# Mutating an antibody against Cas2

The antibody Fv in this study covered a largely helical surface of the CRISPR-associated endoribonuclease Cas2 from a Planctomycetaceae bacterium. Arginines, acidic side chains and leucines share this surface, with a strand edge alongside. All structures and binding effects here were computed, not measured.

Target sequence: MSVWIAAYDIADDKRRSRVASVLLRLGQRIQDSVFVLHLEPEDLPALRLELGAELARDDLFDLYPVDQRGHRSQWRWQRPIDEYNPVIDLD

Starting antibody: VH: EVQLVESGGGLVQPGGSLRLSCAASGLTLSYYAMSWVRQAPGKGLEWVSVFYNGGQTYNADSVKGRFTISRDNSKNTLYLQMNSLRAEDTAVYYCARISLFNSMDVWGQGTTVTVSS VL: DIQMTQSPSSLSASVGDRVTITCRASQSIRKFLNWYQQKPGKAPKLLIYAASTLQSGVPSRFSGSGSGTDFTLTISSLQPEDFAIYYCQEGTTDTDTYTFGPGTKVDIK

Computed backbone of the complex, before any changes:
């Protein structure tokens, strides 16, 4: 399992909603158009296939891996991430 | 080997409650969206509820307000809390992993819920 | 809400026959259509996802086609183990629902 940052810029409201729905299945939203995903490397080709079915020619979508060193160096100015959600139990 | 094993089914009176469990082995539930699907005796498949990895949940209209899906990552277990049960909730309940194109590629063998006076 | 229909509701066929089952959505679901096989007393099994992509381990006699509202599952040469009920299911990201069709029962003559 590895950590990824997904970011997109999609003008069409319906396509943007569809992409967000795919990403909510795989991880957590951290900004309006930015998600933290948890993926196995072998799942990446399948994810690209599904996203390709949603994205249009003019849409932007990026995936960046976050290795252990990068993760330890992160800096955030945000509200604290909830430690408990009665319908979600995160480690 | 990937397995989903449902439990917690049984006989309950109308208005009662049950909690179903789906224990996973060979996969980490927190990496996947998960679903409950039911099948009444002699009837087709009916989607009940979904838990997205991002924390969003959705319920079918037939169970909205009565059923709650949840997940305990430390136990690698998905739950379905069923309240205000009705006779029409009688079914075999399956848990399933959601995969590409919102397909369900791994299924448990089901647990039976019977709601009867 | 998306309504799903299937045709026929049941059919009887001989081993070796070509069998065709149709599924119709009440609105376009593009290619977000999945097919399942369920044998008596067993859990459903995914056969095809994204309208036409065969799930790993599924025999090549199964194929799917269609997009939009009309979809077809074809079994090119029916085998004895293909007796089952076949369900379509919409996986559209528009509604966050997972509606199944009513099923098509396939029996041997």
């Amino acid at each position: 399992m590895s950590v990824w940052i997904a970011a997109y810029d999609i003008a069409d409201d319906k396509r943007r909603s569809r992409v967000a729905s795919v990403l909510l299945r795989l991880g957590q939203r951290i900004q309006d158009s930015v998600f933290v995903l948890h993926l196995e490397p072998e799942d990446l080709p399948a994810l690209r296939l599904e996203l390709g079915a949603e994205l249009a020619r003019d849409d932007l979508f990026d995936l960046y891996p976050v290795d252990q060193r990068g993760h330890r160096s992160q800096w955030r100015w945000q509200r604290p991430i909830d430690e408990y959600n009665p319908v979600i139990d995160l480690d | 080997e990937v397995q989903l094993v449902e439990s917690g089914g049984g006989l309950v009176q109308p208005g009662g409650s049950l909690r179903l469990s789906c224990a996973a082995s060979g996969l980490t539930l927190s990496y996947y969206a998960m679903s409950w699907v039911r099948q009444a005796p002699g009837k087709g498949l009916e989607w009940v509820s979904v838990f997205y990895n991002g924390g969003q949940t959705y319920n079918a209209d037939s169970v909205k307000g009565r059923f709650t899906i949840s997940r305990d990552n430390s136990k690698n277990t998905l739950y379905l809390q069923m309240n205000s049960l009705r006779a029409e909730d009688t079914a075999v309940y399956y848990c399933a992993r959601i995969s590409l194109f919102n397909s369900m590629d791994v299924w448990g063998q089901g647990t039976t819920v019977t709601v009867s006076s | 809400d998306i309504q799903m229909t299937q045709s026929p509701s049941s059919l009887s066929a001989s081993v070796g026959d070509r069998v065709t089952i149709t599924c119709r959505a009440s609105q376009s679901i593009r290619k977000f259509l999945n097919w399942y096989q369920q044998k008596p007393g067993k859990a459903p099994k995914l056969l095809i996802y994204a309208a036409s992509t065969l799930q790993s381990g599924v025999p090549s006699r199964f194929s799917g086609s269609g997009s939009g509202t009309d979809f077809t599952l074809t079994i090119s040469s029916l085998q004895p183990e293909d007796f089952a009920i076949y369900y379509c299911q919409e996986g559209t990201t528009d509604t966050d629902t997972y509606t199944f069709g009513p099923g098509t029962k396939v029996d041997i003559k």

Numbering is sequential along each chain. Antibody residues are marked heavy or light, and unmarked residues belong to the target.

At the start, the heavy chain lay across L24 through Q28 and reached A46, E50 and A53, while the light chain met R18, S21, A53 and E54. Each trial mutated the best design so far, the incumbent, and was compared with it.

## Trial 1: heavy T57S/light R30G

Heavy T57S/light R30G was predicted to leave binding about the same. Light R30, in CDR-L1, had formed a salt bridge with E54 and a hydrogen bond to the A53 backbone, but sat near the like-charged R18. Glycine gave up all of this, and the pose shifted. Relief from repulsion may have offset the lost bonds. Heavy position 57 had no stable contact either way, and the incumbent stayed.

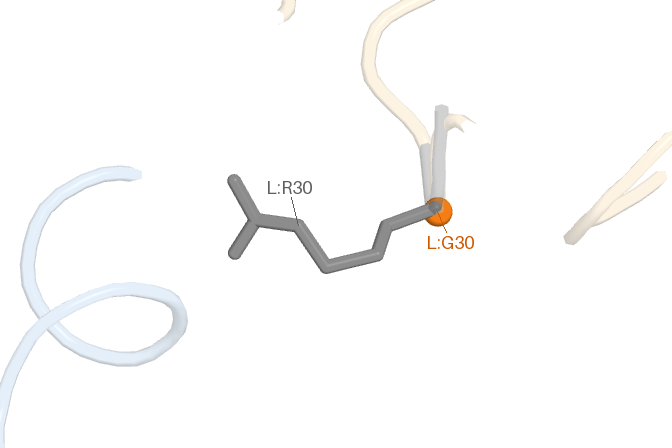
Light R30G, with the old binder laid onto the new pose and the old side chain gray, the new orange and target residues blue, though none is close enough to draw here. Dashes in these pictures mark polar contacts in a single prediction; the text goes by what most predictions agree on, which may be fewer bonds.

## Trial 2: heavy F51M/light R30W

The predicted effect of heavy F51M/light R30W was neutral. Tryptophan traded the arginine's polar bonds for packing against L49 and A53 in a shifted pose, apparently an even exchange. Neither residue at heavy position 51 held a target contact. The pair was dropped.

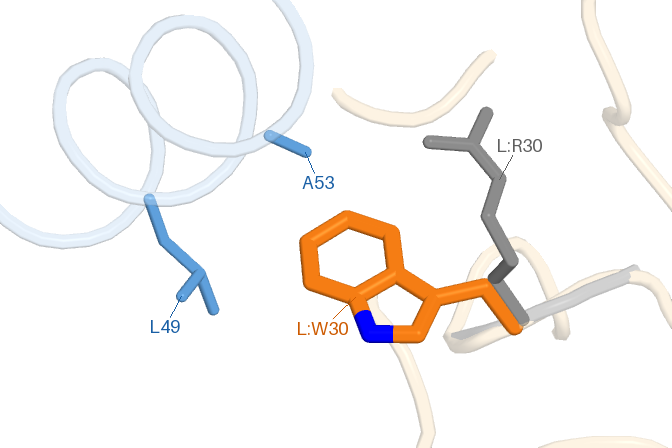
Light R30W beside target L49 and A53, with the old binder laid onto the new pose.

## Trial 3: heavy G54L

Heavy G54L was predicted to diminish binding. This CDR-H2 glycine had made backbone hydrogen bonds with L24 and G27, and the leucine variant yielded no reliable pose. Such a close approach probably left little room for a side chain, or needed a backbone shape that favors glycine.

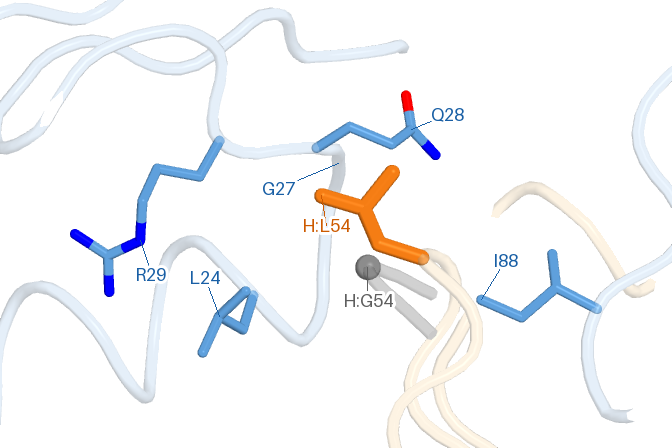
Heavy G54L laid onto the incumbent's pose, near target L24, G27, Q28, R29 and I88.

## Trial 4: heavy Q56I/F101R

For heavy Q56I/F101R, the predicted effect was negative. Heavy Q56 had rested on L24, while heavy F101, in CDR-H3, had packed against E50 and A53 and bonded to E50 through its backbone. Arginine might seem suited to a glutamate neighbor, but the ring's packing may have mattered more. The variant could not be placed confidently, and neither mutation was isolated.

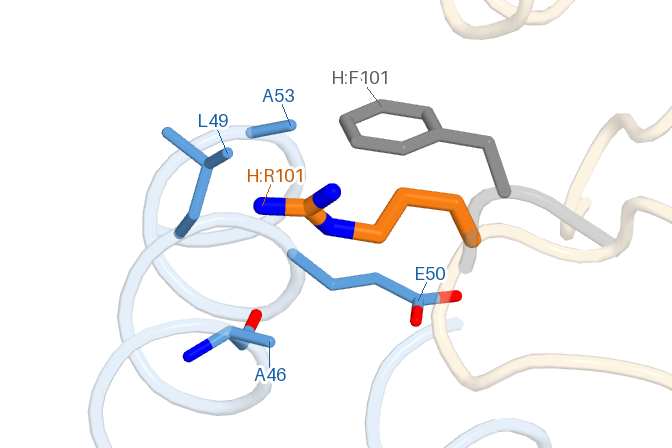
Heavy F101R laid onto the incumbent's pose, near target A46, L49, E50 and A53.

## Trial 5: heavy G54L/L100Y

Combining heavy G54L/L100Y was predicted to diminish binding. Heavy L100 had packed on A46, but no dependable pose emerged to show what the bulkier tyrosine did. Since heavy G54L had been unfavorable alone, this said little about tyrosine.

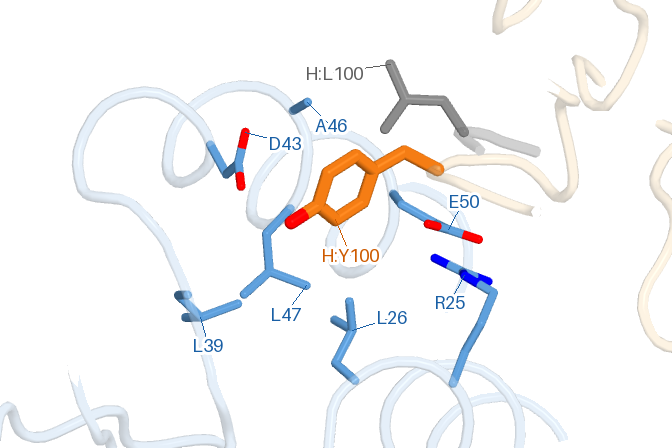
Heavy L100Y with target R25, L26, L39, D43, A46, L47 and E50.

## Trial 6: heavy N102D

Heavy N102D made little difference to predicted binding. A CDR-H3 hydrogen bond to R25 became a salt bridge, but the pose moved, and heavy Y52 and heavy N53 lost contacts with L24 and L26, respectively. Gains and losses may have cancelled. The incumbent kept its asparagine.

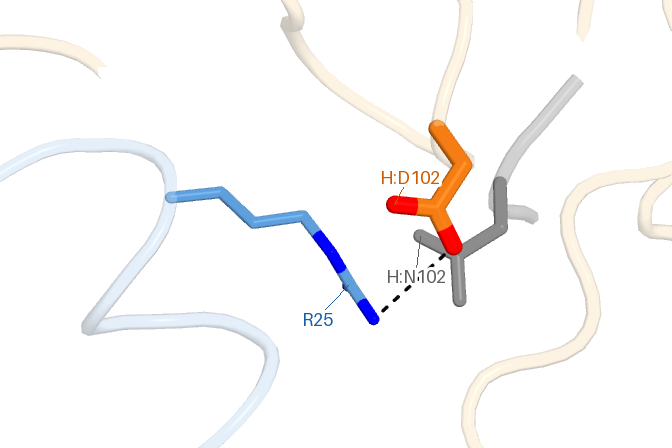
Heavy N102D beside target R25.

## Trial 7: heavy G54L/light R30P

The predicted effect of heavy G54L/light R30P was negative. Leucine again replaced the glycine bonded to L24 and G27, and proline removed the charge that had paired with E54. With no trustworthy pose, and heavy G54L a sufficient explanation, proline's role remained unknown.

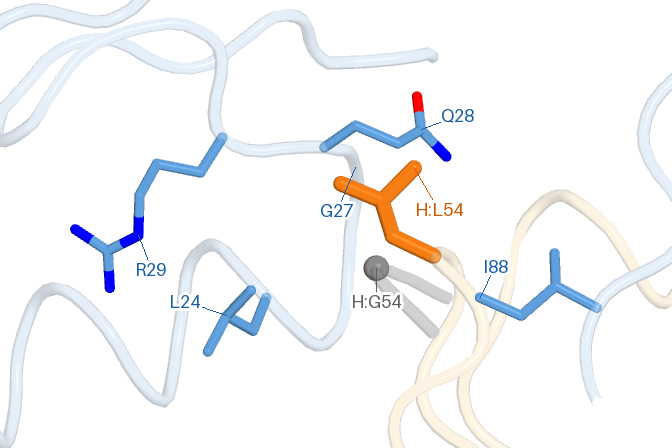
Heavy G54L laid onto the incumbent's pose, alongside target L24, G27, Q28, R29 and I88.

## Trial 8: light R30Q/F32L

Light R30Q/F32L left predicted binding essentially unchanged. Light F32 had packed on A53 and E54, and both CDR-L1 positions now lost steady contact. In the shifted pose, new heavy-chain backbone bonds to R25 and G27 perhaps compensated. The starting design remained the incumbent.

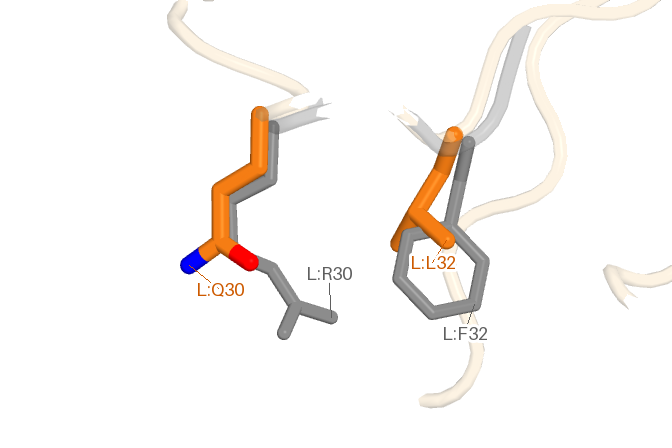
Light R30Q/F32L, with the old binder laid onto the new pose and no target residue close enough to draw.

## Trial 9: heavy G54A/S99G

Heavy G54A/S99G was predicted to diminish binding. Heavy S99 had only grazed R25, whereas heavy G54 had bonded to the target backbone. No convincing pose remained. Even a methyl group may be too much at heavy position 54, although the added glycine could also have loosened CDR-H3.

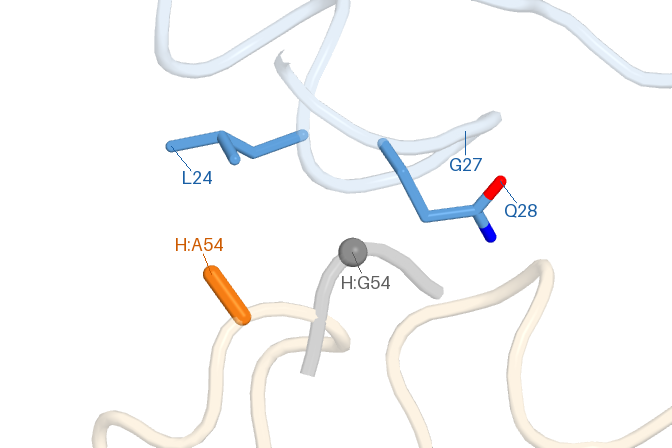
Heavy G54A with target L24, G27 and Q28.

## Trial 10: light F32Y

Light F32Y was predicted to boost binding. Phenylalanine had only packed against A53 and E54, while tyrosine packed against E50 and E54 and hydrogen-bonded to both. Its hydroxyl plausibly suited the paired carboxylates by adding a donor without sacrificing the ring. This variant became the incumbent.

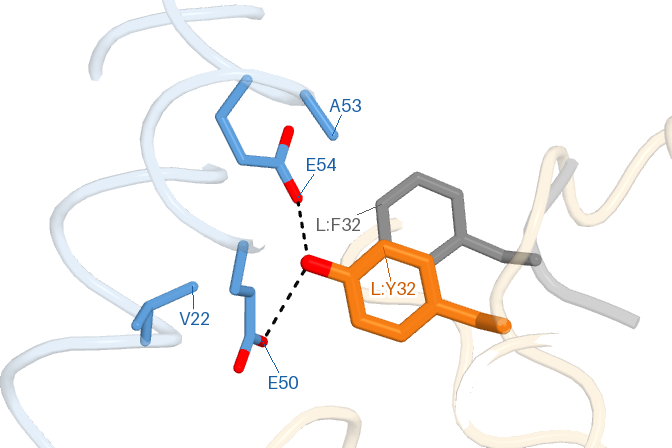
Light F32Y with target V22, E50, A53 and E54.

## Trial 11: heavy I98V

For heavy I98V, the predicted effect was positive. Isoleucine had hardly reached R25, yet the smaller valine packed against it, and neighboring heavy S99 gained a backbone hydrogen bond to that arginine. Trimming the side chain may have let CDR-H3 settle closer. The valine was carried forward.

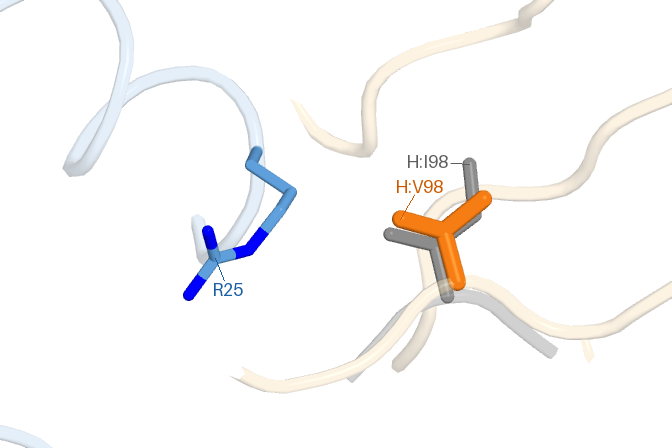
Heavy I98V beside target R25.

## Trial 12: heavy Y52I/S99K

Together, heavy Y52I/S99K were predicted to boost binding. Lysine retained serine's backbone bond to R25, packed on L26 and formed salt bridges with E40 and D43. Isoleucine kept tyrosine's contact with L24 but lost R25, and the pose shifted. A long, positively charged side chain seems well matched to a leucine flanked by acids, though the credit could not be divided. Both mutations were kept.

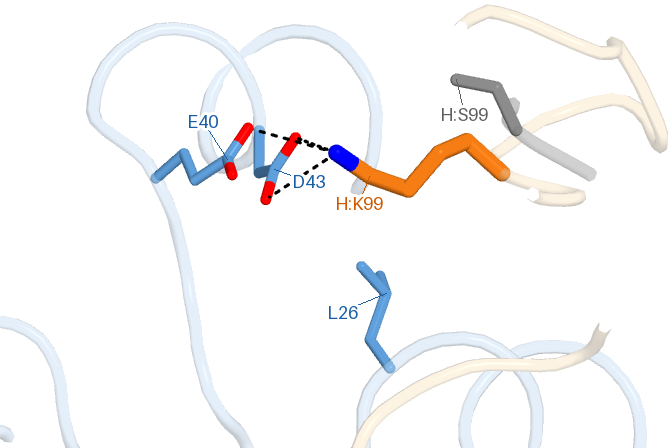
Heavy S99K with target L26, E40 and D43.

## Trial 13: light T93V/Y98R

Light T93V/Y98R had a positive predicted effect. By now light T93, in CDR-L3, only brushed R18, R25, E50 and E54. Valine packed on R18, perhaps favoring the nonpolar stretch of its side chain. Light position 98 had no lasting contact before or after, so the contacts explained little of the gain. Both joined the incumbent.

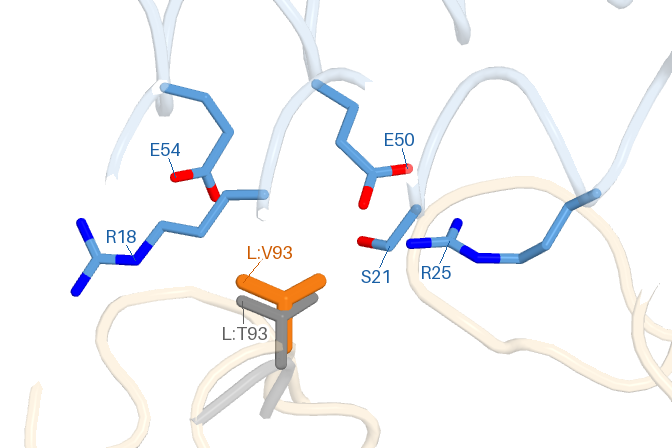
Light T93V with target R18, S21, R25, E50 and E54.

## Trial 14: light Y32R

Light Y32R was predicted to diminish binding. Arginine turned tyrosine's hydrogen bonds with E50 and E54 into salt bridges, but heavy K99 lost its hold on R25 and L26, heavy L100 left E50, and light R98 came near the like-charged R25. The local charge match apparently did not repay the wider disturbance. Tyrosine stayed.

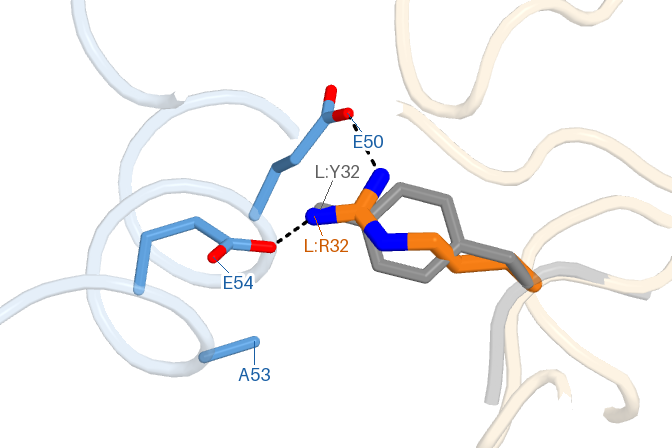
Light Y32R with target E50, A53 and E54.

## Trial 15: heavy Q56I/M104F

The predicted effect of heavy Q56I/M104F was positive, and both were kept. Heavy Q56 had by now lost steady contact, and isoleucine touched L24 only lightly. Heavy position 104 had no stable target contact in either form, so the interface offered no clear explanation. The result hinted that heavy F101R had been the liability in trial 4, though the background differed.

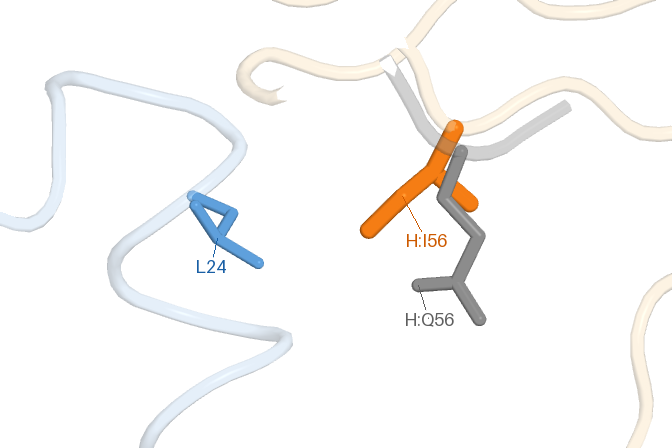
Heavy Q56I beside target L24.

## The final design

The best design carried heavy Y52I/Q56I/I98V/S99K/M104F and light F32Y/T93V/Y98R. It was predicted to bind far better than the start, with a confidently modelled interface.

Final antibody: VH: EVQLVESGGGLVQPGGSLRLSCAASGLTLSYYAMSWVRQAPGKGLEWVSVFINGGITYNADSVKGRFTISRDNSKNTLYLQMNSLRAEDTAVYYCARVKLFNSFDVWGQGTTVTVSS VL: DIQMTQSPSSLSASVGDRVTITCRASQSIRKYLNWYQQKPGKAPKLLIYAASTLQSGVPSRFSGSGSGTDFTLTISSLQPEDFAIYYCQEGTVDTDTRTFGPGTKVDIK

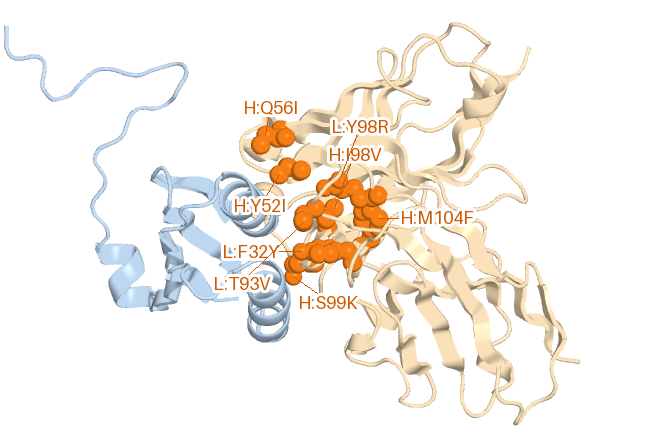
The final complex, with the target pale blue, the antibody pale orange and side chains that differ from the start as orange spheres.

## What this target wants

The predictions favor a close backbone fit along L24 through Q28, with glycine kept at heavy position 54. Around R25, they favor a compact valine at heavy position 98 and a polar partner at heavy position 102, where asparagine served as well as aspartate.

The acidic residues call for different partners. The best model paired E40 with heavy R97 and heavy K99, the latter also reaching D43. At E50 and E54, light Y32 was preferred: an aromatic hydrogen-bond donor outperformed both phenylalanine and arginine. Nonpolar heavy L100 and heavy F101 covered the helix from A46 to E50, while light V93 packed on R18 and light D94 met its charge. Light position 30 tolerated varied side chains.

The predictions argue against bulk at heavy position 54, against arginine at light position 32 and, more tentatively, against replacing the heavy F101 ring with arginine. Here, a new salt bridge did not by itself guarantee better predicted binding.